# Fitting a nanobody to a helical face of RecX

How does a binder grip a surface where oily side chains lie among polar and charged ones? Covering hydrocarbon is generally favorable, but a polar group that loses its water needs a new partner. That is the problem posed by this site on the regulatory protein RecX from a Saprospiraceae bacterium, where helices and loops present leucine, valine and tyrosine beside asparagine and charged residues.

The target sequence is: MENKTPKKWTKENVKLNIETYCVYQERCHEEVRSKLLNHGIYGEFLEEIISDLIENNYLNEERFAIQFAGGKFRIKKWGKVKIKQALLIKKVSAYSVREALSKIGDEEYLQSIKYWIEKRGGIRGNEAYEEKMELIRFLQSKGFEMEWINMAME

The starting nanobody is: EVQLQASGGGLVQAGGSLRLSCAASGSTFRVIRMAWYRQSPGKERELVAKSNAFSTSVADSVKGRFTISNDAAKNTVDLQMNSLKPEDTAVYYCNAQVFFLGSGEITTEGVWGQGTQVTVSS

Predicted complex (target, then binder):
Amino acid sequence: MENKTPKKWTKENVKLNIETYCVYQERCHEEVRSKLLNHGIYGEFLEEIISDLIENNYLNEERFAIQFAGGKFRIKKWGKVKIKQALLIKKVSAYSVREALSKIGDEEYLQSIKYWIEKRGGIRGNEAYEEKMELIRFLQSKGFEMEWINMAME
Amino acid sequence: EVQLQASGGGLVQAGGSLRLSCAASGSTFRVIRMAWYRQSPGKERELVAKSNAFSTSVADSVKGRFTISNDAAKNTVDLQMNSLKPEDTAVYYCNAQVFFLGSGEITTEGVWGQGTQVTVSS
């Protein structure tokens, strides 16, 4: 889609255009709101459109959160701390964040940490303290919790 | 280009059932919504049921008797028609509004399939 100069939408075309936006990719409420505002839709009419999208299930916070978390975990190999922070910035509710994170299984979570360890050269068992601490800081920067990092490094 | 293939019509006795199917195929696209309409002689075409990838609904006149279901992976929508009445006799048409990934074009009025005759006899 071209985003250089957004056309103003009208009462006649807003529904199809915003539904298309949602069908192209899963959206959170904030994304939909911003899209409507950028195309000149605001106020009570904007809220009515968002309500209609929710009613027709084009827009669903929990579904967005689950897909976002799954994608960041599988593709970017993010840990749950980083995924949670990103969802909260998008104003996703704590409930939907919790549900989304719960879909990430313990075994695959552990394997994701081991993936990063291998990318960084692996563990020989005789690493200097500074080497180990640097790896831990790196894994924490990817969003992994210390207790999970300890398990993966055993 | 997108084409719709509709099937499943026919003759059935009152109280019987039919299942209509509509499949969209063609260039790379995403379905915004698919719908079934019907038209009896001398009457305007009316919406019977609609579906998107997330939810479905049917018109009040067929609620409880008709069910719409979809298979987003195959871009197919089915209309299960139960407890058929003579007044359900009509040509049934499917319609799909799509968005083409390559060009970004939207079929604003949708693409129509060929009609399929449903006849319900006493």

Residues are numbered sequentially along each chain, without an antibody numbering scheme. Every structure and outcome here is computed, with predictions standing in for experiments. Each round edits the reference, meaning the best design so far.

At the start, the binder's three recognition loops all reach the target. CDR1 and CDR3 cover target L16, T20 and Y24, while CDR2 meets target N56, N57, Y58 and R63.

## Round 1: N to H at position 52

What happens when this CDR2 asparagine becomes histidine? Predicted binding is weaker, and the reference stands.

Binder N52 hydrogen-bonds to the backbone of target N56 and to Y58, and also rests against Y58. The histidine variant cannot be placed reliably, so its contacts are unknown. A ring may be unable to present its polar atoms where the compact amide does.

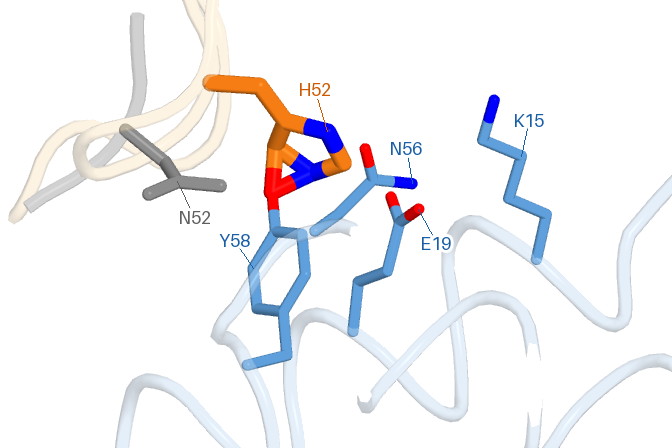
N to H at position 52, with the old side chain in gray, the new one in orange and target K15, E19, N56 and Y58 in blue. Throughout, dashed lines are the polar contacts of just the one model drawn; some don't hold up in repeat predictions, and the text doesn't count them.

## Round 2: F to S at position 54

How does serine compare with phenylalanine in CDR2? It gives weaker predicted binding and is dropped.

Binder F54 lies against target N57, Y58 and R63, and its backbone hydrogen-bonds to N57. No dependable complex emerges with serine. It could in principle keep the backbone bond, so the likelier loss is the ring's broad contact surface.

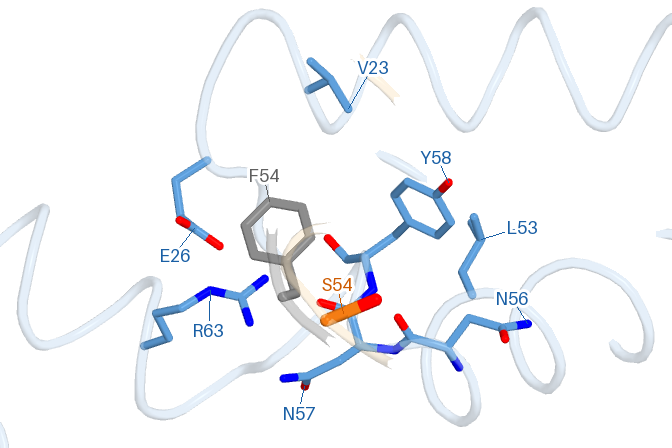
F to S at position 54, overlaid on the earlier pose, near target N57, Y58 and R63.

## Round 3: I to K at position 32

What does lysine do in place of this CDR1 isoleucine? Binding is predicted to weaken, so isoleucine stays.

Binder I32 sits against target L16 and T20, with a backbone hydrogen bond to Y58. The variant's placement is uncertain. Lysine probably brings a charge that prefers water into a spot suited to branched hydrocarbon, even with target E19 nearby.

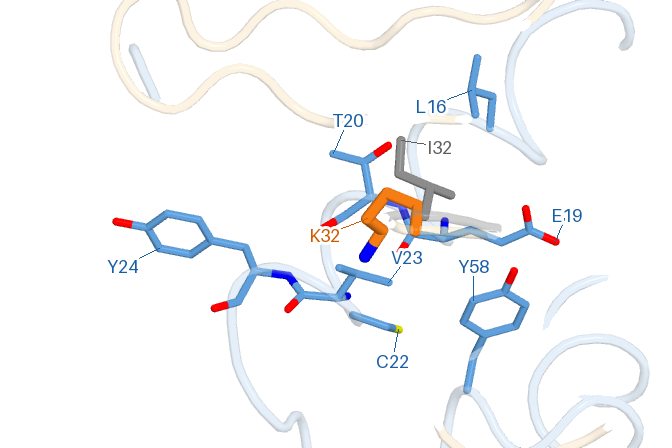
I to K at position 32, overlaid on the earlier pose, near target L16, E19, T20 and Y58.

## Round 4: Q to M at position 97

How does methionine fare in place of glutamine in CDR3? The prediction is for weaker binding, and the edit is discarded.

Binder Q97 only grazes target L16. Methionine might seem a natural partner for leucine, yet the variant finds no reliable position on the target. So light a contact does not explain the result.

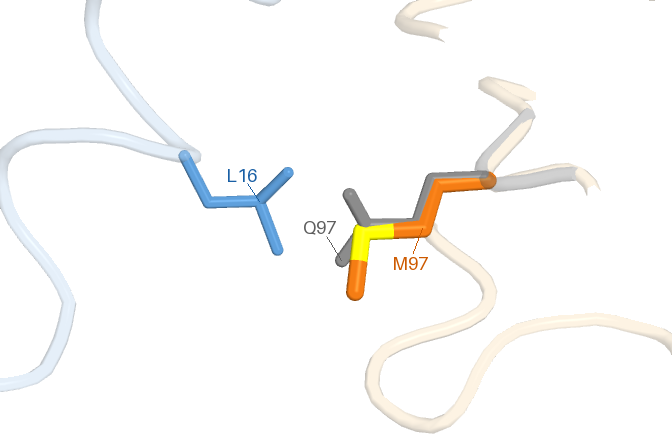
Q to M at position 97, beside target L16.

## Round 5: R to N at position 33

What follows from shortening this CDR1 arginine to asparagine? Predicted binding is stronger, and N33 enters the reference.

Binder R33 only brushes target Y58, and N33 makes similarly light contact with Y58 and E19. Next door, binder I32 gains contact with E19. Removing a long, charged side chain may let the loop settle more closely, since asparagine itself adds little.

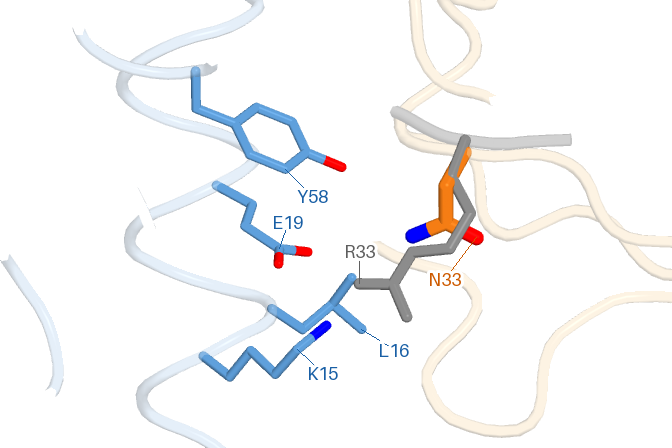
R to N at position 33, near target K15, L16, E19 and Y58.

## Round 6: S to K at position 55 and F to Y at position 99

What comes of pairing a CDR2 lysine with a CDR3 tyrosine? Together they weaken predicted binding, and neither is kept.

Binder S55 hydrogen-bonds to the backbone of target N56. K55 bonds to the backbone of target E55 instead and leans on N56. Binder F99 covers target T20, V23 and Y24, whereas Y99 misses V23.

Elsewhere, binder N33 gains hydrogen bonds to target E19 and Y58, and binder N52 bonds to Y58. Extra hydrogen bonds thus need not improve a design. This round alone cannot divide the loss between the edits.

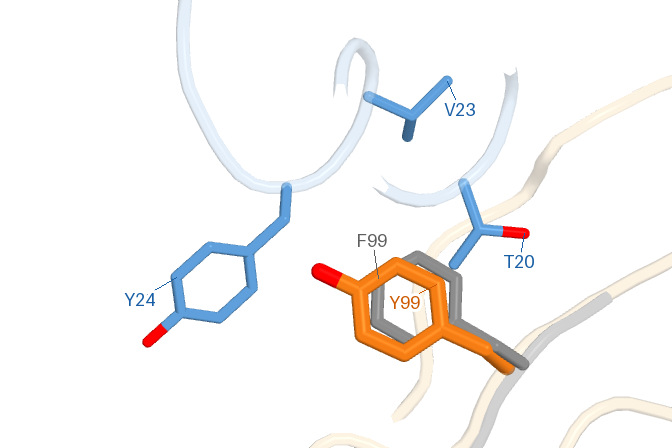
F to Y at position 99, beside target T20, V23 and Y24.

## Round 7: V to T at position 31 and T to L at position 108

What if CDR1 gains a hydroxyl while CDR3 loses one? Predicted binding is much weaker, leaving the reference unchanged.

Binder V31 just reaches target V23, and binder T108 has only glancing contact with target L16. The double variant yields no trustworthy pose. These faint contacts do not account for so large a drop, and either edit could be responsible.

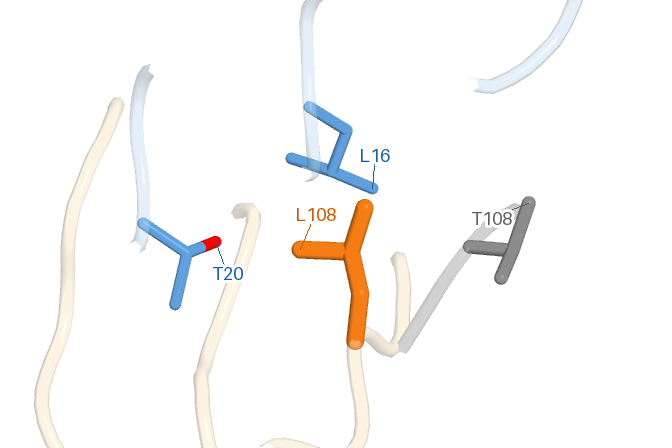
T to L at position 108, overlaid on the earlier pose, near target L16 and T20.

## Round 8: F to W at position 54

How does a larger aromatic ring do at this CDR2 position? Binding is predicted to be much stronger, and W54 is carried forward.

Like phenylalanine, tryptophan lies against target N57, Y58 and R63, but it also reaches V23. The backbone hydrogen bond to N57 disappears. The broader ring seems to more than repay that loss by bridging the target's helix and loop, consistent with serine's poor showing.

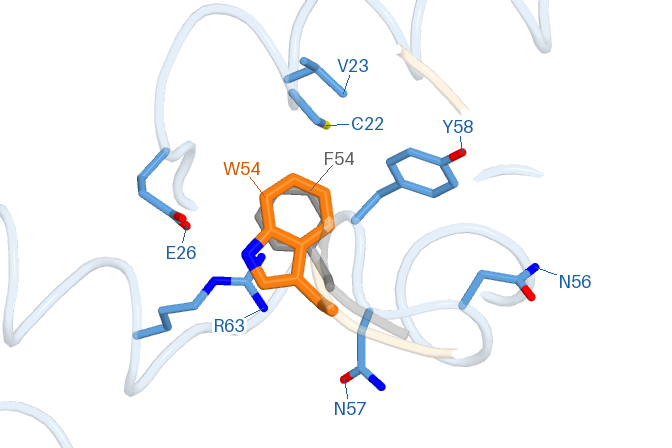
F to W at position 54, among target V23, N57, Y58 and R63.

## Round 9: W to F at position 54 and F to Y at position 99

What happens when phenylalanine returns to CDR2 alongside tyrosine in CDR3? The pair makes predicted binding much weaker and is set aside.

Binder F54 recovers its backbone bond to target N57 but no longer reaches V23. Binder Y99 keeps target T20 and Y24 and also loses V23. Round 8 suggests that giving up tryptophan is costly in itself, though tyrosine's share is not separated here.

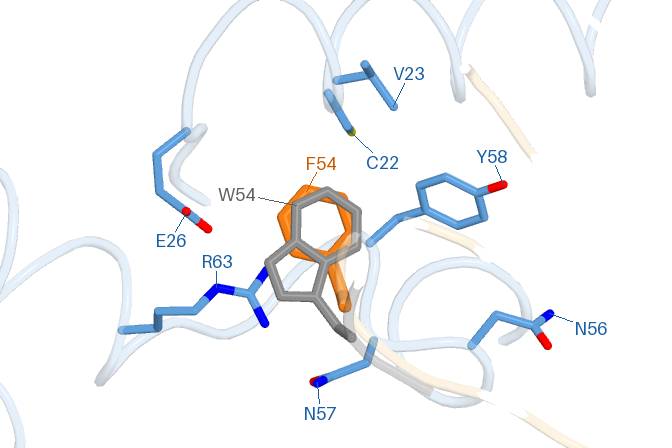
W to F at position 54, among target V23, N57, Y58 and R63.

## Round 10: Q to V at position 97

How does a short, branched side chain serve at this CDR3 position? Modelled binding is weaker, so glutamine remains.

In the current reference, binder Q97 rests against target L16, and valine does too. Binder L101 gains contact with target Y24, while binder K50 comes close to target K15, a like charge. Repulsion might contribute, but the contacts give no clear explanation. Neither nonpolar replacement at 97 has helped.

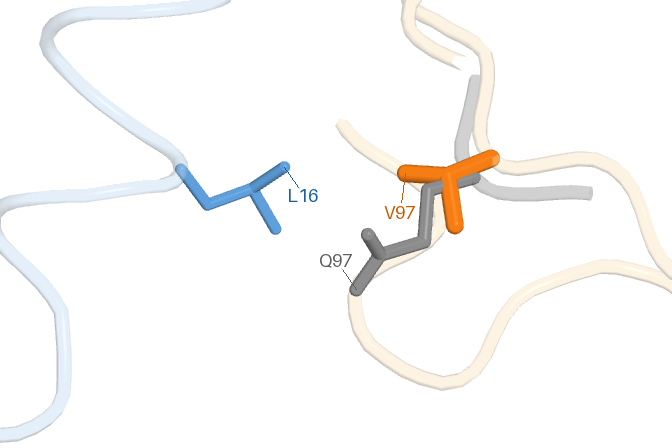
Q to V at position 97, beside target L16.

## Round 11: F to Y at position 99

What does tyrosine do here as the only edit? Predicted binding becomes much weaker, and F99 is retained.

Binder F99 spans target T20, V23 and Y24, while the tyrosine variant has no reliable placement. The added hydroxyl is enough to cause the drop, perhaps because it lacks room or a partner. That fits the loss of V23 contact in both earlier designs carrying Y99.

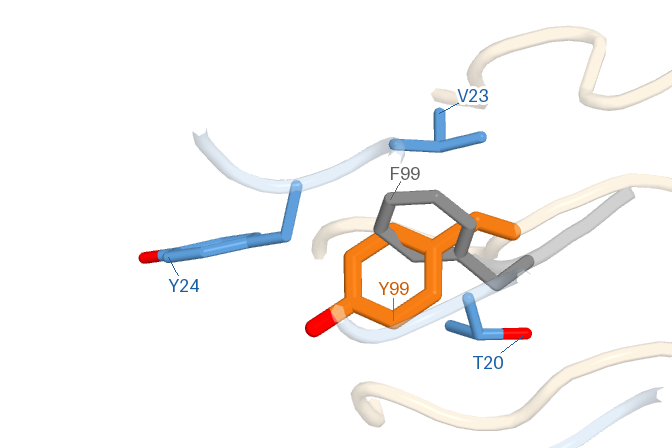
F to Y at position 99, overlaid on the earlier pose, near target T20, V23 and Y24.

## Round 12: N to T at position 33

How does threonine compare with asparagine in CDR1? It weakens predicted binding and is not adopted.

Binder N33 lightly touches target E19 and Y58, whereas T33 forms a hydrogen bond to Y58. The contacts leave the decline unexplained. Threonine branches close to the backbone and may shape the loop differently, so being smaller than arginine need not be sufficient.

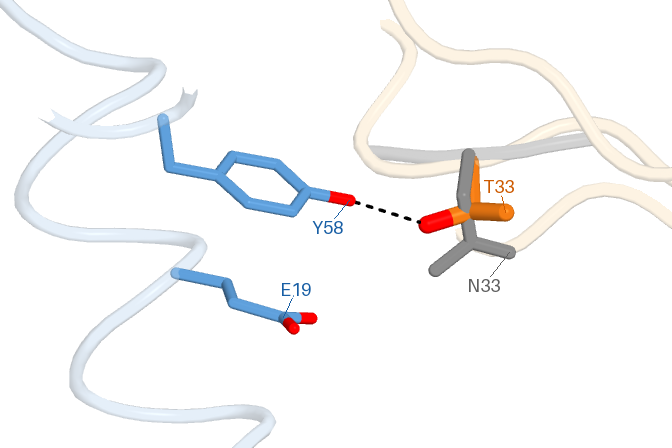
N to T at position 33, near target E19 and Y58.

## Round 13: S to N at position 57 and T to I at position 108

What results from asparagine in CDR2 together with isoleucine in CDR3? Stronger binding is predicted, and both edits join the reference.

Binder position 57 has no persistent target contact with either residue. Binder T108 by now rests on target L16, and I108 extends that contact to N17 and T20. Binder I106 gives up L16 and T20, while binder L101 gains target Y24. Binder K50 again approaches target K15, so that proximity does not rule out a gain.

Isoleucine may cover this helix better than threonine, but neither edit is tested alone. The leucine design in round 7 also cautions against assuming that any nonpolar residue will do.

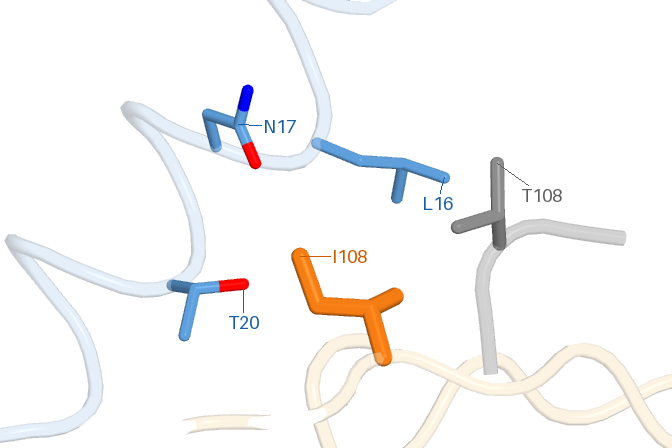
T to I at position 108, with the old binder overlaid on the new pose, near target L16, N17 and T20.

## Round 14: W to D at position 54

What does an acidic residue do in place of the CDR2 tryptophan? Predicted binding is much weaker, so W54 stays.

Binder W54 covers target V23, N57, Y58 and R63. With aspartate, the complex cannot be modelled with confidence. A salt bridge to R63 is conceivable, but aspartate, like serine, lacks the broad ring this spot appears to favor. Target E26 may also repel it.

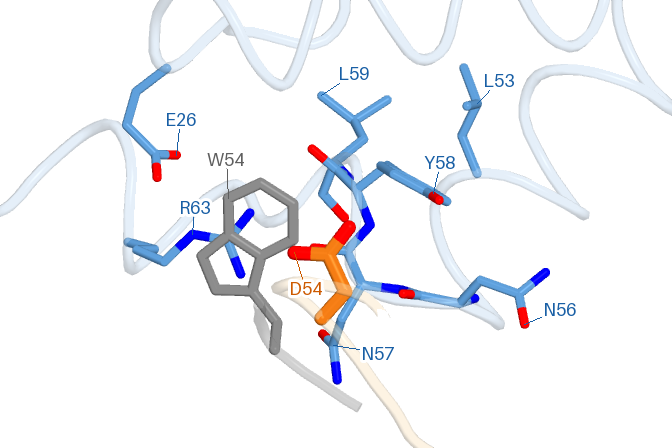
W to D at position 54, overlaid on the earlier pose, near target E26, N57, Y58 and R63.

## Round 15: N to V at position 52

How does valine fare in place of this CDR2 asparagine? Binding is expected to be much weaker, and the reference holds.

Binder N52 hydrogen-bonds to the backbone of target N56 and rests on Y58. Valine touches both residues, but its side chain cannot make that bond. Binder W54 also loses target V23 and Y58, and binder R30 loses its bond to the backbone of target Y24, although binder I106 gains contact with Y24. Taken with the histidine result, this suggests that the small amide helps position the surrounding interface.

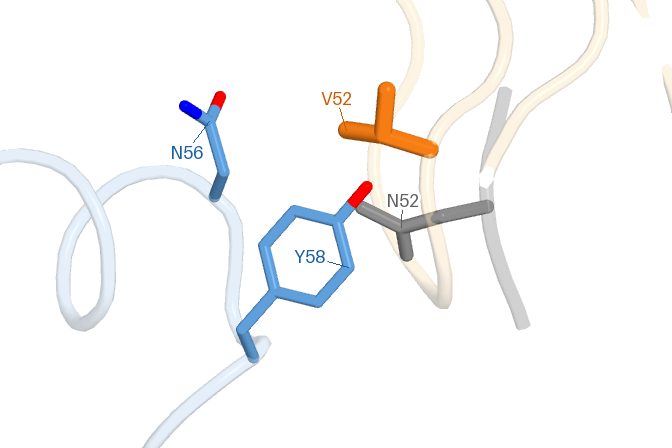
N to V at position 52, beside target N56 and Y58.

## What this target wants from a binder

The best design is the one from round 13, carrying R to N at position 33, F to W at position 54, S to N at position 57 and T to I at position 108. Its interface is modelled with confidence, and its predicted binding is much stronger than the starting design's.

Its sequence is: EVQLQASGGGLVQAGGSLRLSCAASGSTFRVINMAWYRQSPGKERELVAKSNAWSTNVADSVKGRFTISNDAAKNTVDLQMNSLKPEDTAVYYCNAQVFFLGSGEITIEGVWGQGTQVTVSS

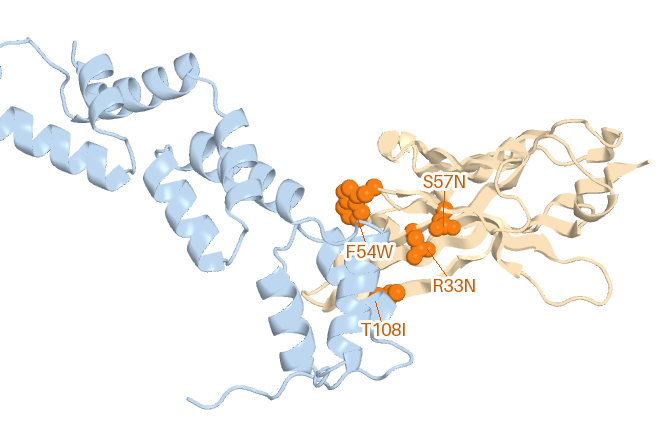
The final complex, with the target in pale blue, the binder in pale orange and side chains that differ from the start as orange spheres.

The predictions favor two aromatic residues on the binder that share target V23. Position 54 does best with tryptophan, which also covers N57, Y58 and R63. Position 99 prefers phenylalanine to tyrosine against T20, V23 and Y24. Branched hydrocarbon covers target L16, through binder I32 and I108, although the latter's benefit is seen only together with binder N57.

Among polar binder residues, the predictions favor asparagine at 52 for the backbone of target N56, asparagine at 33 and glutamine at 97. Binder S55 also bonds to the N56 backbone, and binder R30 to the backbone of target V23 and Y24, though neither is tested alone.

The predictions argue against lysine at binder position 32, small polar or acidic residues at 54, a ring hydroxyl at 99, histidine or valine at 52, and methionine or valine at 97. Across these rounds, well-fitted side chains that cover the target's nonpolar surface appear to matter more than added hydrogen bonds.